# Minibinder mutants against an unannotated Terrabacteria protein

The starting minibinder covered two strand segments of its target, an unannotated protein from the Terrabacteria group, along with neighbouring loops and helices. All structures and binding effects described here came from computation, and none was measured.

Target: MQVSNIKFCPDTAHLTAGGGNAVELIEKYAARLAHVHLKDFKYATGEFLPLGQGDIDFPGVLAAVRSSGYDSWLMVELDSYDGDPKDAAVISKKHLDALLAE

Starting binder: GRSRRRRVGRNGVAFLADSRYNVAMEFDMPDTGRSFLAEFYWLARRVVVAVFEVDDDGRPLRRLGERSIDAREFRRHVQDPDALAAFAERILQ

Backbone model:
């Protein structure tokens, strides 16, 4: 039995919480990205956080995504944050907008 | 900016209030035309792999089963594209 068109669907926070490096894995699987989900993670506390409030290198993540040829949605996840999802959306958008304007 | 609906096949940014995908893998079985989704969920120190057959839009047609593996084992598979391909073939069995 042979499989083909294998695509990887990273979630940056859960990948990091599981011990992976989000930038490195996105670079490694650049040709195989199907969906990219963005969420932040804080090593010291184990918390999932809005983008910019944790430890994940989102400038590096976005650079890796940009260079990969991935041409679908960047999905910012709000449902693992303990606070109000609308606040998480505002914080994440501000951080992401600043990075995308560079 | 709200960009989730700008164009098909172009980078937009969407905000999801309801997503349960942690890490996933999509793949095809070309001799049958069937397509599959494997979703990976961390549950304590284990990763649960739930496997679905999907339609052309990526929507689940049926759940095929699940497996549970040690989180360190999963991390090894994810770090090596060839190992991930072999892993995809195993989870269909």

Binder strand 1 paired with target Leu74 and Val76, and strand 2 with target Ser4, Lys7 and Cys9. Below, residues are the binder's unless marked as the target's. Each mutant was compared with the parent sequence, the best design up to that point.

## 1. Positions 7, 14 and 75

Alanine in place of Arg7, phenylalanine in place of Ala14 and isoleucine in place of Arg75 were predicted to enhance affinity, and this mutant became the parent sequence. Phe14 kept the strand pairing and lay against target Trp73. In helix 1, Ile75 traded a hydrogen bond for packing against target Leu15, Gly18 and Gly20, which plausibly suit a nonpolar neighbour. Position 7 made no lasting contact, and no mutation was isolated.

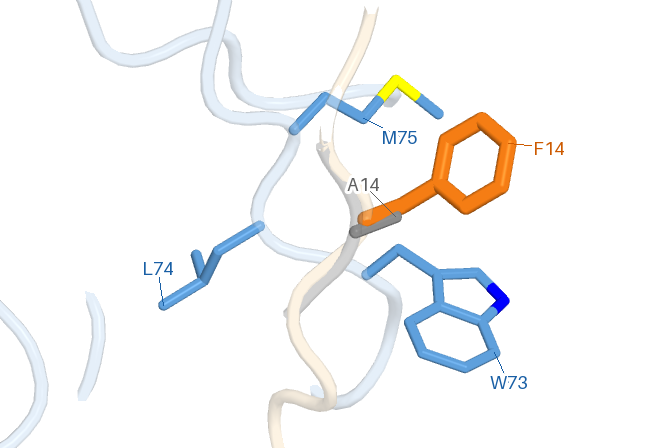
Phenylalanine in place of Ala14 beside target Trp73 and Met75, with the old side chain gray, the new one orange and target residues blue. These views use one predicted model apiece and draw its polar contacts as dashes; some don't hold up in repeat predictions, and the text doesn't count them.

## 2. Positions 80 and 89

With asparagine in place of Asp80 and aspartate in place of Glu89, predicted binding was far weaker. No reliable complex emerged. Glu89, in helix 2, had hydrogen-bonded to the backbone of target Val3, perhaps beyond aspartate's reach, while Asp80 had only grazed target Tyr29.

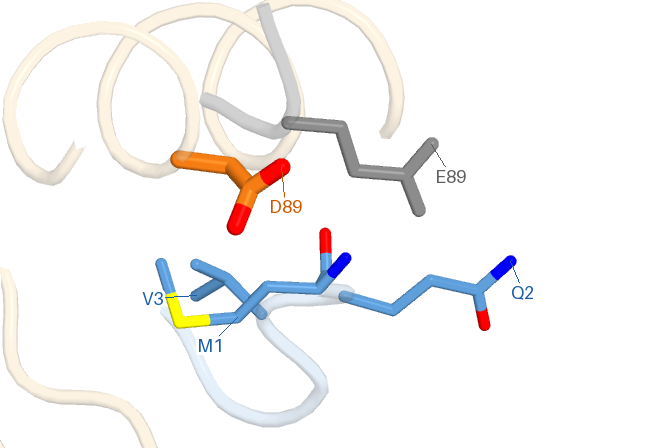
Aspartate in place of Glu89 near target Met1, Gln2 and Val3.

## 3. Positions 21, 72 and 75

Leucine in place of Tyr21, tyrosine in place of Arg72 and phenylalanine in place of Ile75 had a strongly unfavorable predicted effect. The binder could not be placed reliably. Two new rings may have crowded the surface around target Gly18, though Tyr21's contact with target His37 was also at stake.

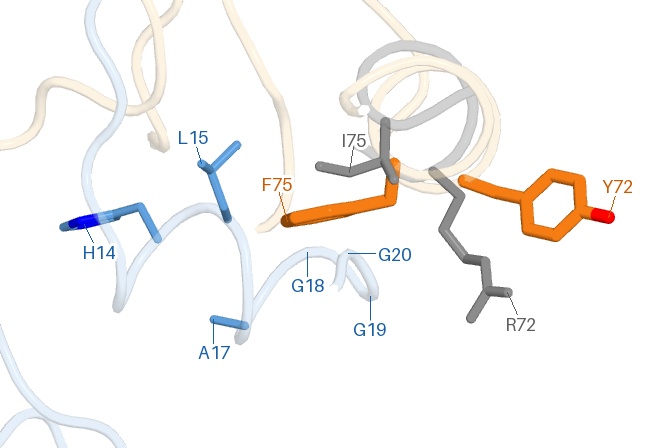
Phenylalanine in place of Ile75 and tyrosine in place of Arg72, overlaid on the earlier pose near target Leu15 and Gly18.

## 4. Positions 15, 72 and 84

The mutant with isoleucine in place of Phe15, phenylalanine in place of Arg72 and threonine in place of Leu84 was computed to be detrimental. Phe15 had reached target Val76, Ala89 and Lys93, whereas the shorter isoleucine only brushed Val76. That loss may have outweighed Phe72's packing against target Gly18 and Thr84's hydrogen bond to target Tyr29.

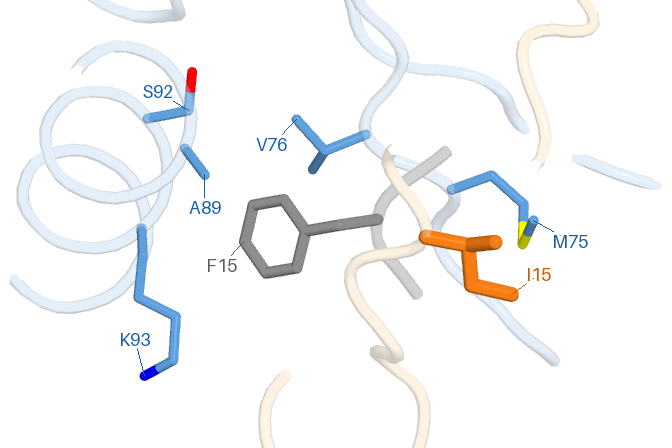
Isoleucine in place of Phe15 near target Val76, Ala89 and Lys93.

## 5. Positions 28 and 81

Following glutamate in place of Asp28 and lysine in place of Pro81, modelled binding was severely impaired. No dependable arrangement was found. Asp28 had hydrogen-bonded to target Asn5, and Pro81 had rested against target Lys28 and Tyr29, where another positive charge might be repelled.

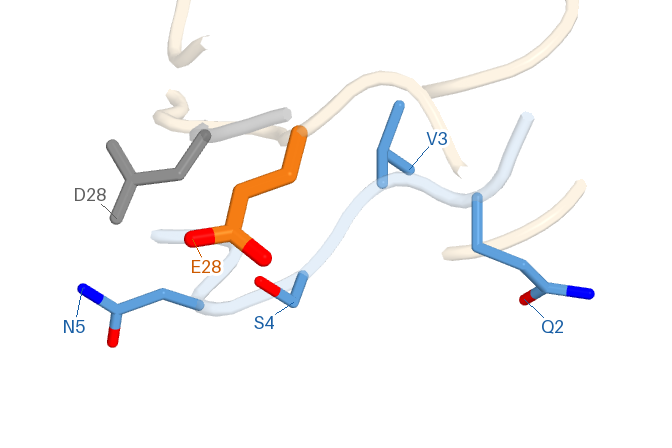
Glutamate in place of Asp28, overlaid on the earlier pose near target Ser4 and Asn5.

## 6. Positions 21 and 89

With proline in place of Tyr21 and arginine in place of Glu89, the predicted complex was about as tight, and the parent sequence stayed. The binder shifted, losing Tyr21's packing against target His37 and Glu89's bond to target Val3. New backbone bonds to target Lys7 and Cys9 may have compensated. Neither original side chain appeared indispensable.

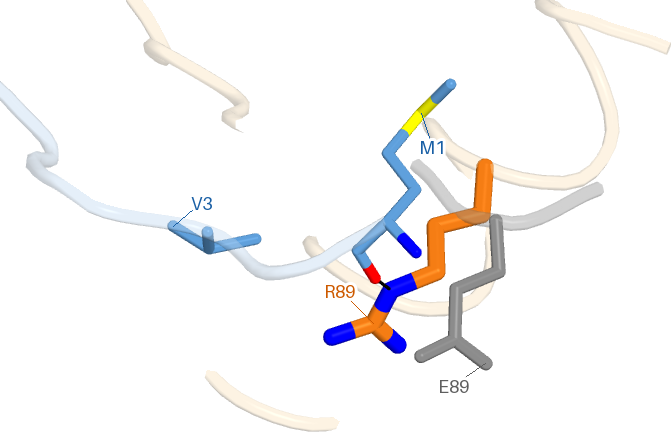
Arginine in place of Glu89 near target Met1 and Val3, with the old binder overlaid on the new pose.

## 7. Positions 17 and 28

Valine in place of Ala17 and glycine in place of Asp28 were predicted to reduce affinity. Val17 reached target Pro85. Gly28 still paired with target Ser4 but lost the bond to target Asn5, and its flexibility may have loosened strand 2.

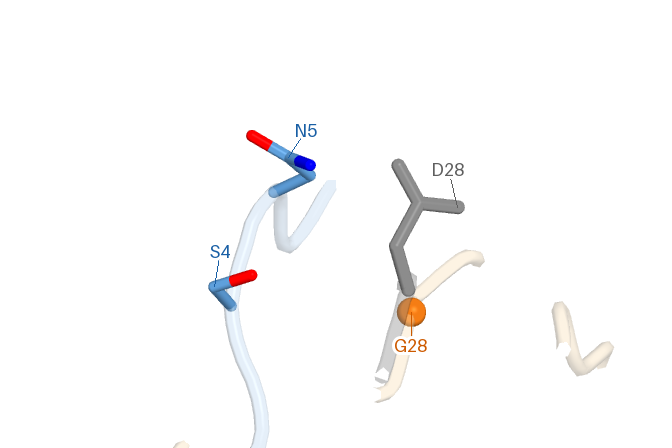
Glycine in place of Asp28 beside target Ser4 and Asn5.

## 8. Positions 18 and 30

Phenylalanine in place of Asp18 and alanine in place of Pro30 gave far stronger predicted binding, and both were carried forward. Pro30 had rested against target Ser4, while Ala30 formed a backbone hydrogen bond with target Gln2. Alanine has the amide hydrogen that proline lacks, which probably helped extend the pairing. Phe18 made only glancing contacts but removed a negative charge near target Asp79, so either mutation could have contributed.

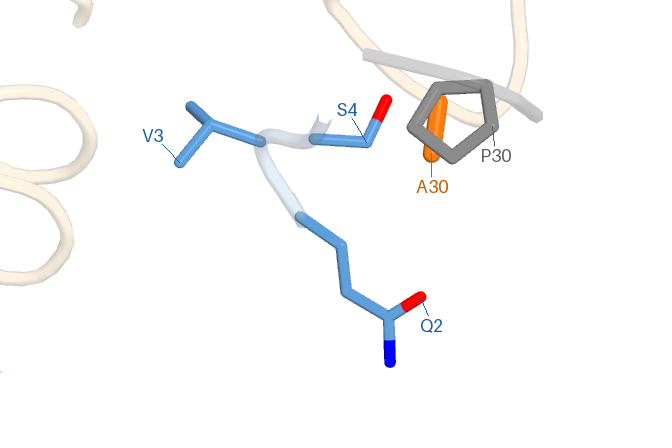
Alanine in place of Pro30 beside target Gln2, Val3 and Ser4.

## 9. Positions 18, 78 and 85

Glutamate in place of Phe18, aspartate in place of Val78 and glycine in place of Ala85 were predicted to be highly unfavorable. The complex could not be modelled reliably. Val78 had leaned against target Phe8, a nonpolar setting where burying a charge is costly. Glu18 also restored an acid near target Asp79, and glycine may have destabilized helix 2.

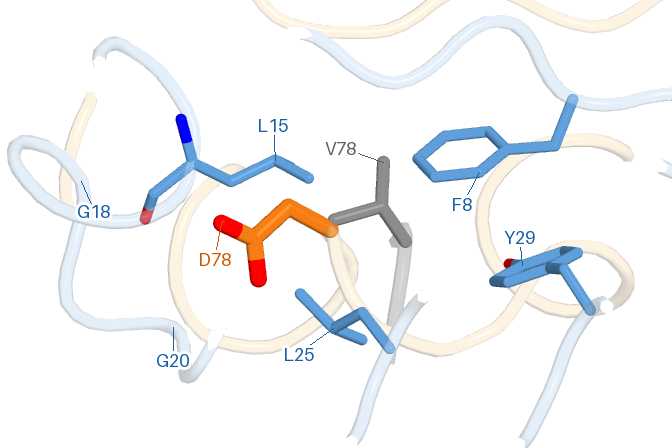
Aspartate in place of Val78, overlaid on the earlier pose near target Phe8, Leu25 and Tyr29.

## 10. Positions 11 and 20

The computed verdict on phenylalanine in place of Asn11 and asparagine in place of Arg20 was strongly detrimental. Asn11 had touched the target lightly, whereas Phe11 pressed against target Val65, Arg66, Tyr70 and Leu74. Position 20 made no steady contact. Distant contacts with target Tyr29 and Arg32 disappeared, but the contacts did not clearly explain so large a drop.

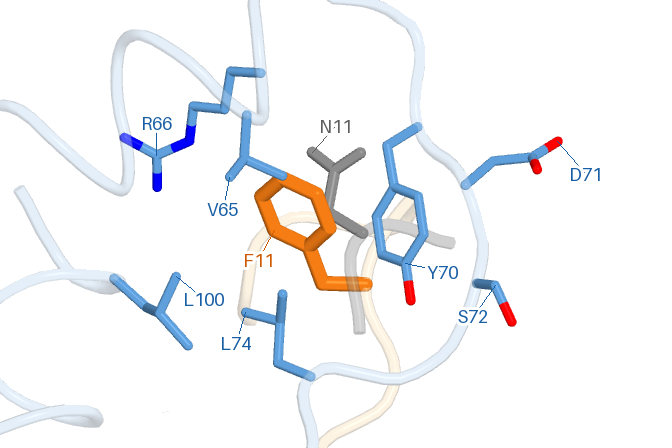
Phenylalanine in place of Asn11 near target Val65, Arg66, Tyr70 and Leu74.

## 11. Positions 19, 21 and 71

Following alanine in place of Ser19, histidine in place of Tyr21 and asparagine in place of Ala71, predicted binding was greatly impaired. Ala19 sat against target Glu77 without a hydroxyl to offer it, and His21 largely withdrew from target His37. Asn71, like alanine, merely skimmed target Gly18. These modest changes left the size of the loss unexplained.

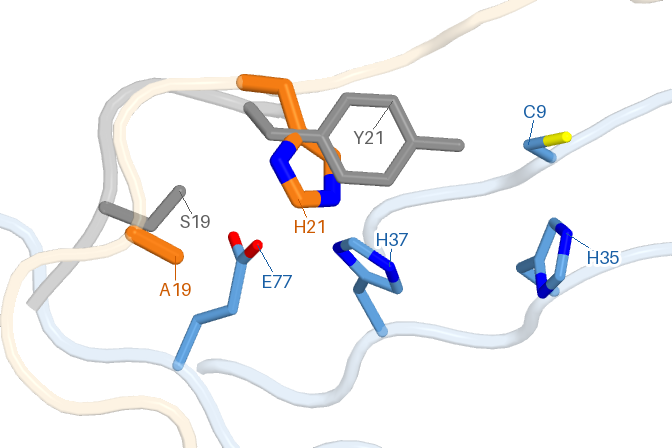
Histidine in place of Tyr21 and alanine in place of Ser19 near target His37 and Glu77.

## 12. Positions 2, 11 and 85

With valine in place of Arg2, histidine in place of Asn11 and glycine in place of Ala85, the modelled complex was much weaker. His11 reached target Leu74 and Leu100, while contacts at the other two positions were unchanged. As in mutant 10, a ring at position 11 accompanied lost contacts with target Tyr29 and Arg32, although Gly85 could also have loosened helix 2.

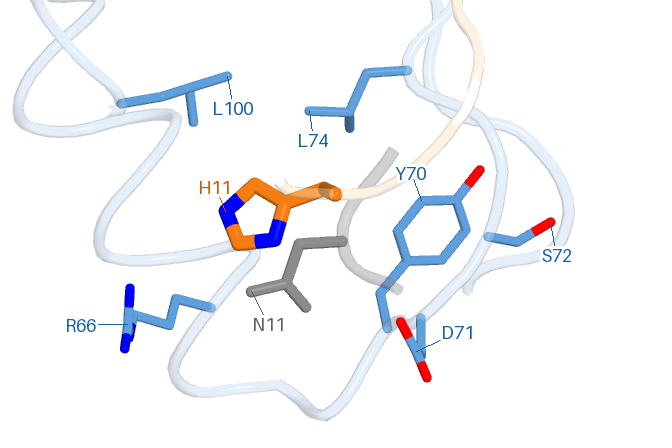
Histidine in place of Asn11 near target Leu74 and Leu100.

## 13. Positions 71 and 82

Asparagine in place of Ala71 and glutamate in place of Asp82 were predicted to enhance affinity, giving a new parent sequence. Asn71 hydrogen-bonded to the backbone of target His14, and Glu82 came lightly against target Val3. The binder shifted, bringing Asn22 to target Asp11 and Met25 to target Ile6 and Phe8. Asn71 had formed no such bond in mutant 11, so any benefit probably depended on context.

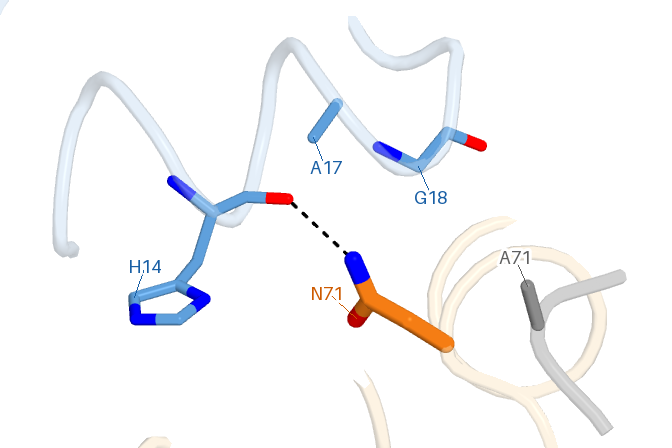
Asparagine in place of Ala71 near target His14, Ala17 and Gly18.

## 14. Positions 19 and 22

Alanine in place of Ser19 and glycine in place of Asn22 left predicted binding far weaker. The loop lost its hydrogen bonds to target Glu77 and Asp11, and the binder moved. These acidic side chains probably need hydrogen-bond donors opposite them.

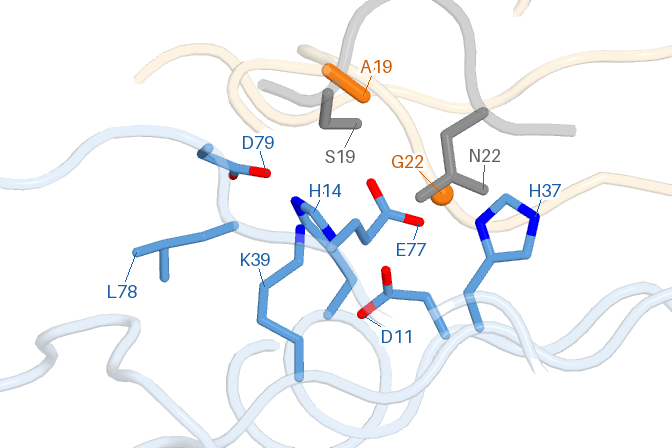
Glycine in place of Asn22 and alanine in place of Ser19 near target Asp11 and Glu77.

## 15. Positions 11 and 42

Phenylalanine in place of Asn11 and tyrosine in place of Trp42 had a very unfavorable computed effect. Phe11 gained packing but gave up Asn11's hydrogen bonds to the backbone of target Tyr70 and Ser72. In strand 3, tryptophan had covered target Asp11, His14 and Leu15, while the smaller tyrosine kept only His14. Either loss could have mattered, and the binder also shifted.

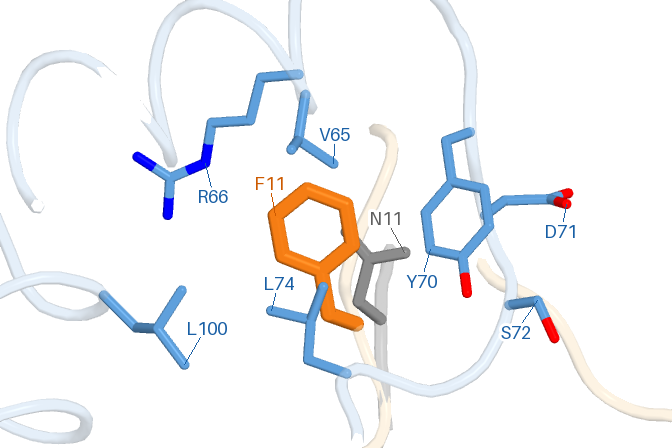
Phenylalanine in place of Asn11 near target Tyr70, Ser72 and Leu74.

## 16. Positions 6, 20 and 42

Tyrosine in place of Arg6, asparagine in place of Arg20 and tyrosine in place of Trp42 were computed to be severely detrimental. No trustworthy placement resulted. Neither arginine had held a steady target contact, which pointed toward Trp42, though effects on the binder's fold or charge remained possible.

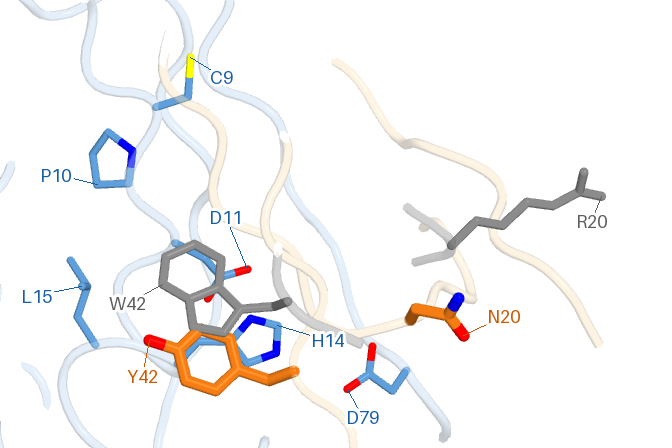
Tyrosine in place of Trp42 and asparagine in place of Arg20 near target Asp11, His14, Leu15 and Asp79.

## 17. Positions 11 and 15

Following glutamate in place of Asn11 and tyrosine in place of Phe15, modelled binding was sharply impaired. Glu11, a poor partner for backbone carbonyls, lost steady contact. Phe15 had lain against target Val76, Ser92 and Lys93, but Tyr15 sat by target Trp73 and paired with target Leu74, suggesting that strand 1 had slipped out of register.

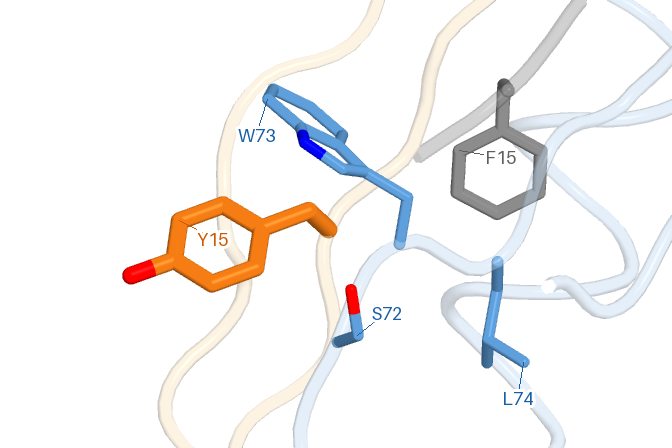
Tyrosine in place of Phe15 near target Trp73 and Leu74, with the old binder overlaid on the new pose.

## The final design and what the target favors

Mutant 13 was the overall best, with predicted binding far better than the start and a confidently modelled interface. It combined the mutations from mutants 1, 8 and 13.

Final binder: GRSRRRAVGRNGVFFLAFSRYNVAMEFDMADTGRSFLAEFYWLARRVVVAVFEVDDDGRPLRRLGERSIDNREFIRHVQDPEALAAFAERILQ

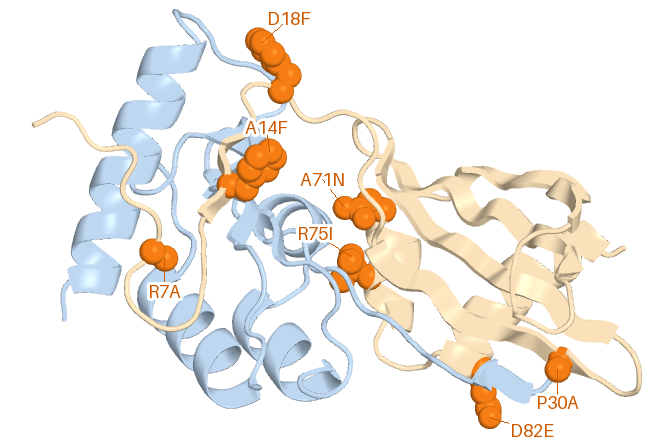
The final complex, with the target pale blue, the binder pale orange and side chains that differ from the start as orange spheres.

Because mutations always came in groups, the preferences at individual positions are inferences. The predictions favored backbone pairing along both target strands, with a non-proline residue at binder position 30 to reach target Gln2.

They favored nonpolar side chains for packing: Phe14 against target Trp73, Phe15 against target Val76 and the adjacent helix, Trp42 and Ile75 around target Leu15, and Val78 near target Phe8 and Leu25. Compact polar side chains supplied the hydrogen bonds: Asn11 and Asn71 to the target's backbone, Ser19 to target Glu77, Asn22 to target Asp11, and Asp28 to target Asn5.

The predictions disfavored mutants with rings or an acid at position 11, replacements for Phe15 or Trp42, acids at 18 or 78, alanine at 19, or glycine at 22, 28 or 85.